The target is the 10 kDa chaperonin, a member of the GroES family of protein-folding helpers; the chain used here may be one domain of it.

Target sequence: MKAVNHYVVVDKIKEAEKKVGGLLITESTDTENRYLKGKVISVGNLVEGVEVGDVVNYDKHAGHGITHKDKFYFVIRVGDIVLVD

The binder is an antibody Fv with a heavy chain (HC) and a light chain (LC), numbered sequentially along each chain. Residues without a chain label belong to the target.

Starting binder: VH: EVQLQESGPSLVKPSQTLSLTCSVTGDSRTGIRTSWIRKFPGNKLEYMGYIRSLDMIYYHPSLKSRISITRDTSKNQYYLQLNSVTTEDTATYYCARGALEYWGQGTSVTVSS VL: DIVLTQSPATLSVTPGDSVSLSCRASQSVGRYLHWYQQKSHESPRLLIKYSDELLSGIPSRFSGSGSGTDFTLSINSVETEDFGMYFCQQDLNNLPTFGGGTKLEIK

This is the structural model for those sequences.
């Protein structure tokens, strides 16, 4: 699977559960965390600064899911990526 | 075809600095991660670190105090320095590109008196 | 560090045999497990990425499976060119680690 133009295919990384004040926090309950982490699977031919294998932080409202060969991915634009770990 | 070639001394004395060069051909992209990996006697592989776009670097925590990875984009060359070497640094050193898809042939380095 | 344990350490076979090599991770790495072949006097060559994705140019007799902590590299009908070392590698985070390797050798 090969992304085109400015698109990036990511595999969302599920965040580990964390505790705040003895309470368990998950992604679904963390309203302050606007960004998600994903492993970059493919980068479009116009993408710069992001490469396959990177762990990136991207806008949680960005992009759409796709299924390819029974595996689920997200397709986002490179502009939705704010940090590379 | 992307090709990587390591070069440098095969013998280094303890306490000296090991300096190696990785020359890259067939890929002029400067933002792509270039990594150093070494293989010890006994076939144990250790990821040492990388350099990528904007001279962003990562070093393995166990090496951070004595490793330096740099580059010269005009020559498409990548450099490894490892200070204060001991016999435990005897290994074959490789450079690799991207998500470790392309590897050099490796250069054998012995640290001994 | 995420420790990868490969077994067996050595696997002696006759050309034509089918084999499976195991890699076990100390914690889940999802599908971020890759397989390399290294023949004598050569560099590692990536065979399979993301557990089961065969790289272009790698013979179809190679296949991979698994996720989480247990992974398998399979070679269907070993050929003489397949003898050598096989390493698994994970890159879930910024610190890739490698397994200790399995030596595939002629019986």
């Amino acid at each position: 699977m090969k992304a085109v133009n400015h698109y990036v295919v990511v595999d969302k990384i599920k965040e580990a559960e964390k505790k705040v004040g003895g309470l368990l926090i998950t992604e679904s309950t963390d309203t302050e965390n606007r960004y998600l982490k994903g492993k970059v699977i493919s980068v479009g031919n116009l993408v710069e600064g992001v490469e396959v294998g990177d762990v990136v932080n991207y806008d949680k409202h960005a992009g759409h899911g796709i299924t390819h060969k029974d595996k689920f991915y997200f397709v986002i634009r490179v502009g939705d990526i704010v940090l590379v770990d | 075809e992307v090709q990587l070639q390591e070069s440098g001394p095969s013998l280094v004395k303890p306490s000296q600095t090991l300096s190696l060069t990785c020359s890259v051909t067939g890929d002029s992209r400067t933002g792509i991660r270039t990594s150093w990996i070494r293989k010890f006697p006994g076939n144990k592989l250790e990821y040492m670190g990388y350099i990528r776009s904007l001279d962003m670097i990562y070093y393995h925590p166990s090496l951070k105090s004595r490793i330096s990875i740099t580059r010269d984009t005009s020559k498409n060359q990548y450099y490894l320095q490892l200070n204060s070497v001991t016999t435990e640094d005897t290994a074959t050193y490789y450079c690799a590109r991207g998500a470790l898809e392309y590897w050099g042939q490796g250069t054998s380095v012995t640290v001994s008196s | 560090d995420i420790v990868l344990t490969q077994s067996p350490a050595t696997l002696s076979v006759t050309p034509g045999d089918s084999v499976s090599l195991s890699c076990r991770a100390s914690q889940s790495v999802g599908r971020y497990l890759h397989w390399y072949q290294q023949k004598s006097h050569e560099s590692p060559r990536l065979l399979i990425k993301y557990s089961d994705e065969l790289l272009s140019g790698i013979p179809s007799r190679f296949s991979g499976s698994g996720s989480g902590t247990d992974f398998t590299l399979s070679i269907n009908s070993v050929e003489t060119e397949d003898f050598g070392m096989y390493f698994c590698q994970q890159d879930l985070n910024n610190l890739p680690t490698f397994g200790g390797g399995t030596k595939l050798e002629i019986k």

The site is a patch of strands and loops made up of D11 to K14, K39 to I41, G49 to V55, K71 to Y73, V84 and D85. Nothing here is measured: all structures and all effects on binding are computed. The starting binder, which the model cannot place reliably on the target, is the first running best.

## Design 1

The substitutions are HC I32L (CDR-H1), HC R52K (CDR-H2), and LC L92E and N94Y (CDR-L3). Without a dependable starting pose, the old residues have no assignable contacts.

The variant is expected to bind about as well as the running best and is set aside. HC K52 forms a salt bridge with E48, hydrogen-bonds to the V47 backbone and rests against N45. LC Y94 lies against V4 and makes a backbone hydrogen bond to N5, while HC L32 grazes E48 and LC E92 grazes N5, H6 and L46. These contacts fall outside the site and bring no predicted gain.

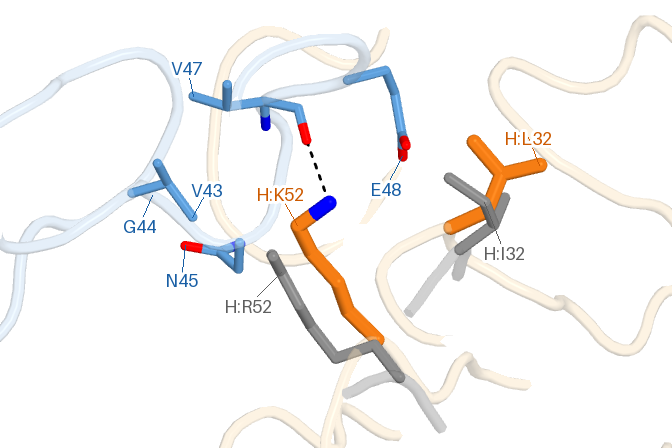
HC R52K and I32L near N45, V47 and E48, with the old binder laid onto the new pose; old side chains are gray, new ones orange and target residues blue. These views use one predicted model apiece and draw its polar contacts as dashes; the description keeps to bonds found in a majority of the models.

## Design 2

HC Y50K (CDR-H2) accompanies LC Y32N, Y50W and D91Q, one in each LC loop. Again, the old residues have no known partners.

Predicted affinity decreases, and the starting binder remains the running best. The variant has no reliable pose either, so contacts cannot explain the loss or tie it to one substitution.

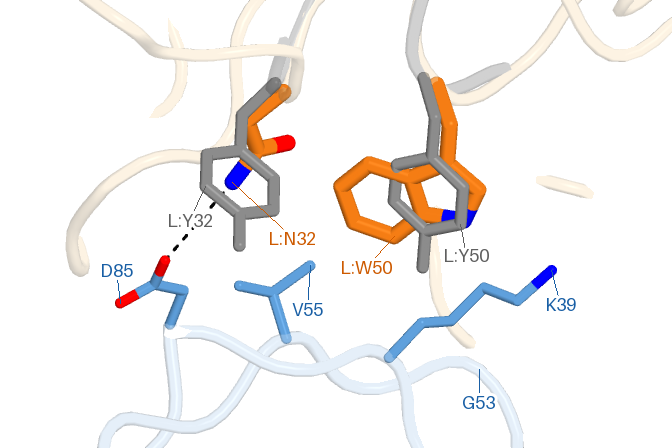
LC Y50W and Y32N with K39, G53, V55 and D85, the old binder laid onto the new pose.

## Design 3

HC A99N puts a small amide in CDR-H3, replacing an alanine with no established contacts.

Basically, the substitution leaves modelled binding where it was, and it is not kept. HC N99 hydrogen-bonds to the V52 backbone, but one such bond is apparently too little to matter.

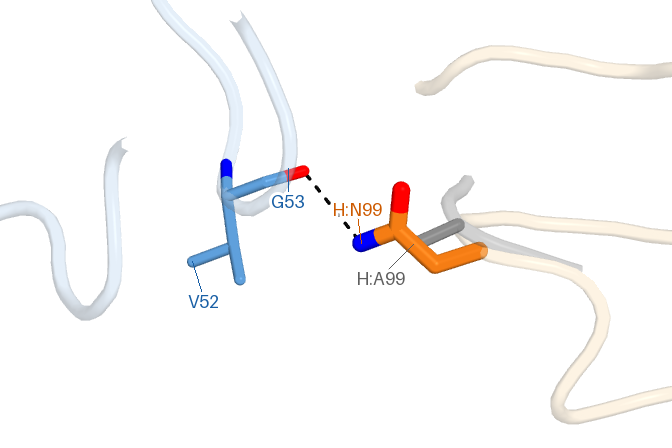
HC A99N beside V52 and G53.

## Design 4

LC G30Q and Y32F add a side chain and remove a hydroxyl in CDR-L1. Neither old residue has a defined place on the target.

The predicted affinity flag for this pair is up, by a wide margin, making it the running best. LC Q30 hydrogen-bonds to the backbones of K12 and K14 and lies against I13. LC F32 sits against D11, I13 and K39. An amide gripping exposed backbone, beside a ring covering nonpolar atoms, plausibly anchors the loop, though this design cannot divide the credit.

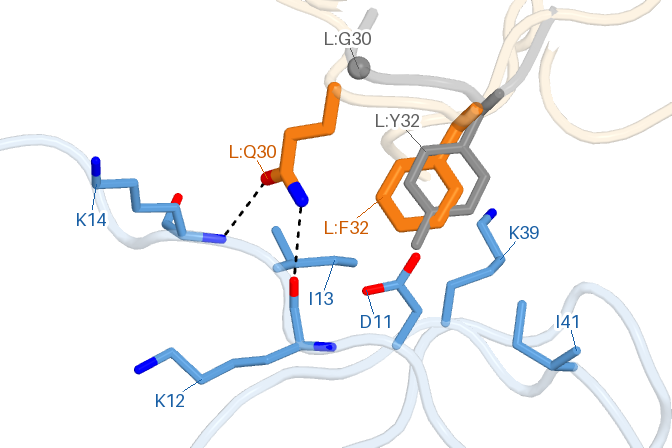
LC Y32F and G30Q with D11, K12, I13, K14, K39 and I41.

## Design 5

HC I32R replaces a CDR-H1 isoleucine that only brushes E51.

The I32R variant is predicted to bind more tightly than the running best and takes its place. The arginine also only brushes E51, so direct contacts do not explain the gain. A positive charge near this acidic loop may help at longer range.

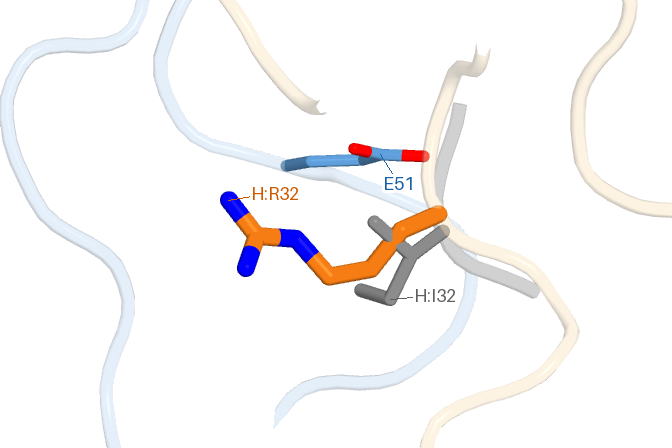
HC I32R near E51.

## Design 6

LC F32N and L92Y change two residues that share a partner. LC F32 lies against D11, I13 and K39, and LC L92 against I13.

Computed affinity falls steeply, and the pair is dropped. The model no longer settles on a pose. Asparagine probably cannot cover the surface that the ring did, and tyrosine may crowd I13, but either or both could be responsible.

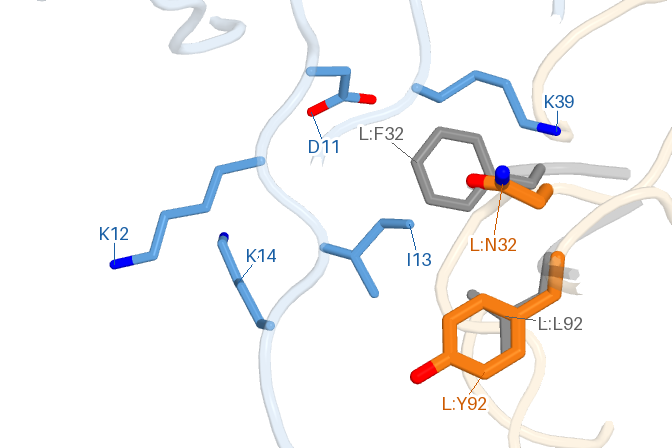
LC F32N and L92Y with D11, K12, I13, K14 and K39.

## Design 7

HC R33S shortens a CDR-H1 arginine that makes a salt bridge with D54 and a backbone hydrogen bond to E51.

Basically, R33S pushes predicted binding downward, so the arginine stays. Serine keeps the backbone bond but loses the salt bridge, and a new bridge from HC R32 to E51 does not make up for it. D54 appears to need a long, positive partner here.

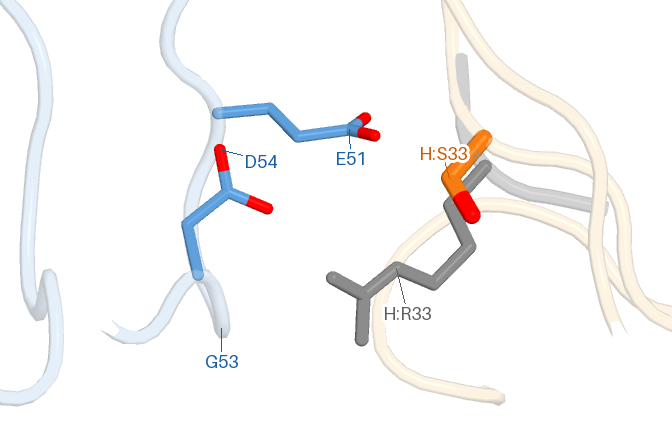
HC R33S with E51, G53 and D54.

## Design 8

LC Q30G restores the starting glycine. In the running best, the glutamine hydrogen-bonds to the K12 and K14 backbones and rests against K14.

The affinity prediction for Q30G is sharply down, and the substitution is rejected. Glycine holds no lasting contact with the target. This single change shows that the glutamine matters in its own right, probably because its amide reaches backbone groups that glycine cannot.

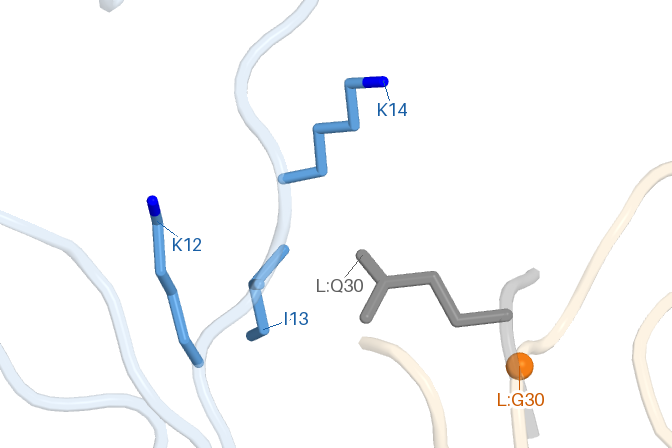
LC Q30G next to K12, I13 and K14.

## Design 9

Four HC substitutions come together: R29P in CDR-H1, Y50K and I57T in CDR-H2, and A99N in CDR-H3. HC Y50 hydrogen-bonds to the D85 backbone, HC A99 skims V52 and G53, and the other two have no persistent contact.

This variant is expected to bind more strongly and becomes the running best, with all four carried forward. HC P29, K50 and T57 make no stable contact, so the bond from position 50 is gone, and HC N99 still only skims V52 and G53. The gains are elsewhere: HC R32 makes a backbone hydrogen bond to E51, and HC R33 bonds to the V52 backbone. CDR-H1 may be better seated, but no single substitution can be credited.

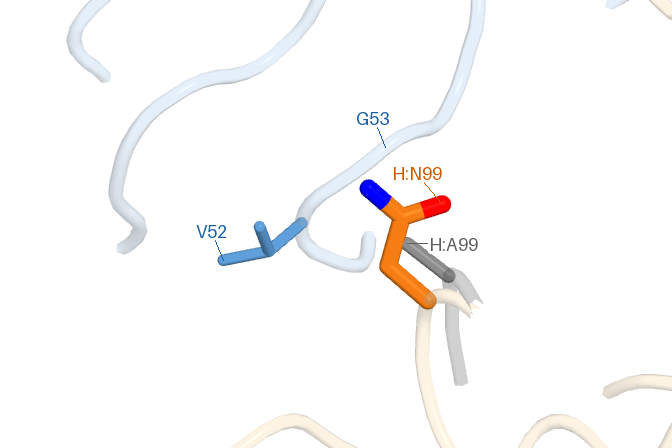
HC A99N alongside V52 and G53.

## Design 10

LC F32Y adds a hydroxyl to the ring lying against D11, I13 and K39. LC L92E puts an acid in place of a leucine in light contact with I13, K39 and V55.

Predicted affinity drops a long way, and neither substitution is kept. LC Y32 retains the ring's contacts and adds a hydrogen bond to D11, while LC E92 only grazes K39 and V55. LC Q30 loses its bond to the K12 backbone and its packing against K14. Disturbing that glutamine may be the main cost.

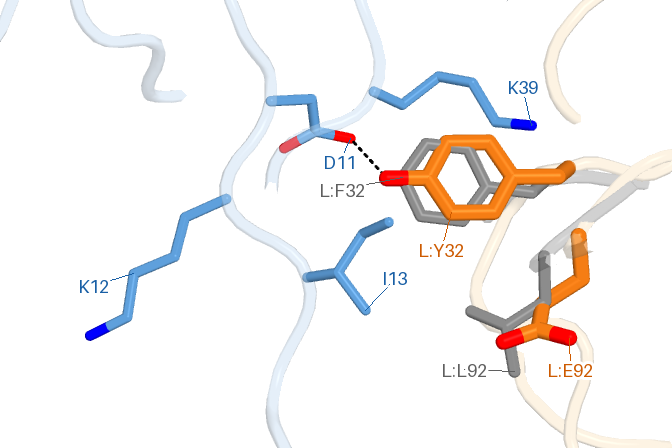
LC F32Y and L92E with D11, K12, I13 and K39.

## Design 11

The substitutions are HC R33Y and LC R31Y, D52P and N93Q. HC R33 pairs with D54 and hydrogen-bonds to E51 and V52. LC R31 (CDR-L1) pairs with D11 and lies against K71 despite their like charges. LC D52 (CDR-L2) forms a salt bridge with K71, and LC N93 (CDR-L3) brushes K39 and V55.

Together they push modelled binding far downward, leaving the running best unchanged. HC Y33 rests against G53 and D54 and hydrogen-bonds to D54, while LC Y31 and P52 merely graze K71. New hydrogen bonds run from LC Q93 to K39, HC S53 to E51 and HC Y58 to D85. However, the three replaced charges take their salt bridges with them, and the LC D91 bridge to K39 and HC R32 bond to E51 also go. Neutral contacts seem a poor exchange for so much charge pairing.

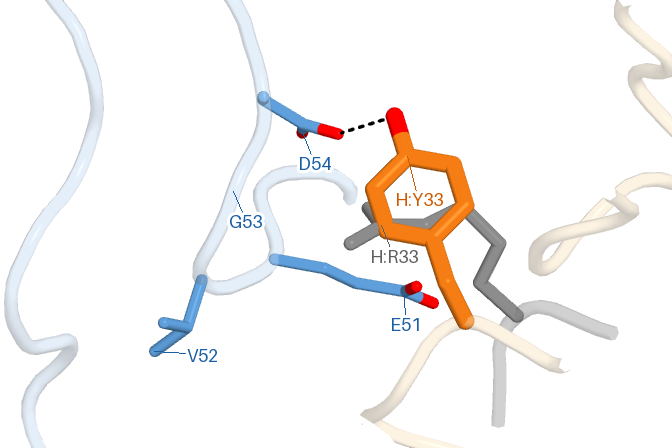
HC R33Y with E51, V52, G53 and D54.

## Design 12

LC R31M removes the charge that both pairs with D11 and sits close to the positive K71.

The prediction for R31M is strongly down, so the arginine is retained. Methionine makes only glancing contact with K71 and has no bridge to D11. The salt bridge and packing apparently outweigh any repulsion from K71.

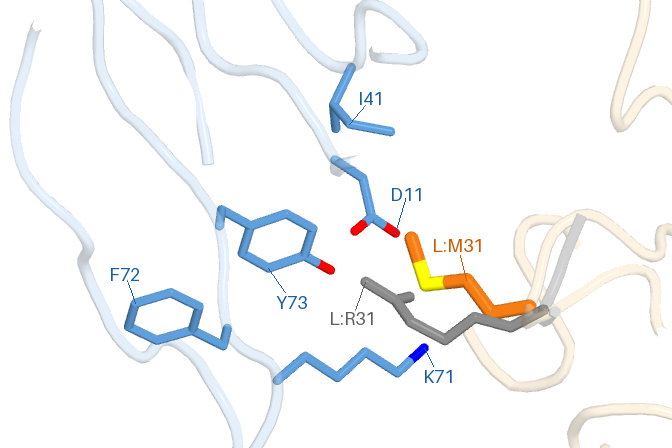
LC R31M with D11, I41, K71, F72 and Y73.

## Design 13

LC F32Y is now made alone, on the ring that covers D11, I13 and K39.

The F32Y variant is predicted to bind less tightly than the running best and is discarded. Tyrosine hydrogen-bonds to D11 and lies against D11, K39 and I41, but leaves I13. LC Q30 loses its packing on K14, LC D91 its bridge to K39 and HC R32 its bond to E51, while HC N99 gains a bond to the V52 backbone. The hydroxyl may shift the loop at a cost greater than its bond repays. The loss is smaller than in design 10, suggesting that LC L92E added to the damage there.

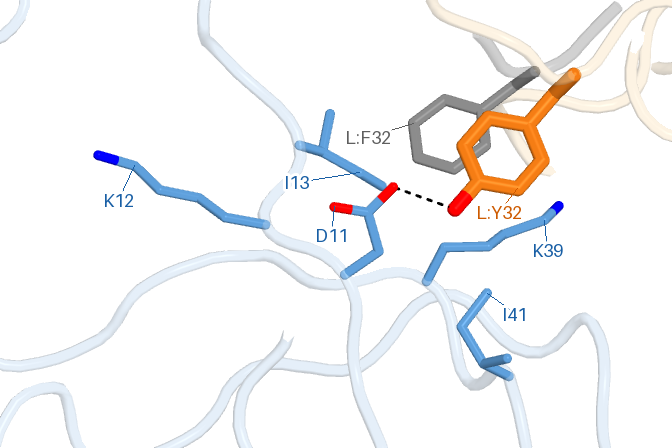
LC F32Y with D11, K12, I13, K39 and I41.

## Design 14

LC L55E places an acid in CDR-L2, where the leucine has no regular contact with the target.

Predicted affinity is maintained, and the running best stands. The glutamate also stays clear of the target. Elsewhere, HC R33 gains a salt bridge with E51, and HC S53 and Y58 gain hydrogen bonds to E51 and D85. The HC R32 bond to E51 and the LC D91 bridge to K39 disappear, so these two contacts may be replaceable.

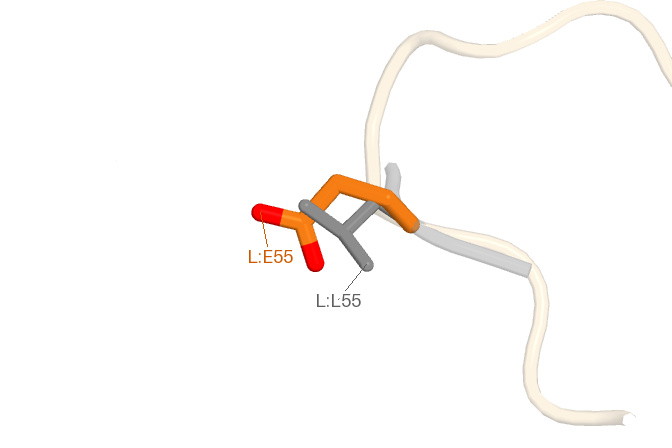
LC L55E, with no target residue close enough to be drawn.

## Design 15

HC R33N is paired with LC N94E. The arginine bridges to D54 and hydrogen-bonds to E51 and V52, and the asparagine bonds to the D85 backbone.

Basically, the pair lowers computed binding and is not carried forward. HC N33 keeps only the backbone bond to E51, and LC E94 has no sustained contact. Losing the D54 bridge fits the other replacements of HC R33, though an acid near D85 may also be unfavorable.

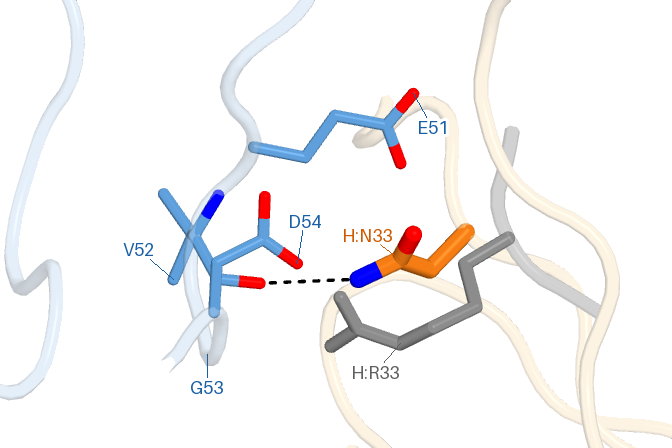
HC R33N with E51, V52, G53 and D54.

## The overall best

Design 9 is the best, carrying HC R29P, I32R, Y50K, I57T and A99N with LC G30Q and Y32F. It is predicted to bind far better than the starting binder, with moderate confidence in the modelled interface.

Final binder: VH: EVQLQESGPSLVKPSQTLSLTCSVTGDSPTGRRTSWIRKFPGNKLEYMGKIRSLDMTYYHPSLKSRISITRDTSKNQYYLQLNSVTTEDTATYYCARGNLEYWGQGTSVTVSS VL: DIVLTQSPATLSVTPGDSVSLSCRASQSVQRFLHWYQQKSHESPRLLIKYSDELLSGIPSRFSGSGSGTDFTLSINSVETEDFGMYFCQQDLNNLPTFGGGTKLEIK

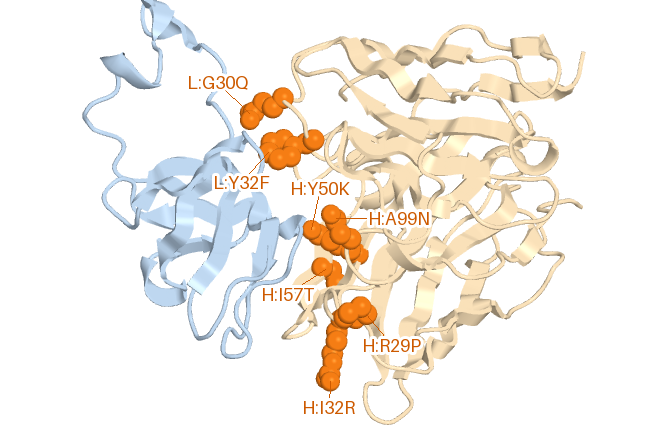
The whole final complex, with the target pale blue, the binder pale orange and side chains that differ from the start as orange spheres.

## What the target wants

The predictions favor a CDR-L1 fitted to D11 through K14: glutamine at LC 30 to bond with the backbone, arginine at LC 31 to pair with D11, and phenylalanine at LC 32 to cover I13 and K39. They also favor positive HC side chains facing the acidic stretch around E51 and D54, with arginine at HC 33 and, for less clear reasons, at HC 32.

Other modelled contacts, not tested singly, complete the interface. HC R52 pairs with D54 and bonds to the G49 backbone, LC D52 and E53 pair with K71, and LC D91 pairs with K39. LC Y50 rests on I41, and LC N94 bonds to the D85 backbone.

The predictions argue against glycine at LC 30, neutral residues at LC 31 or HC 33, tyrosine at LC 32 and probably an acid at LC 92. Here, an added hydrogen bond is not expected to repay a lost salt bridge or a disturbed CDR-L1.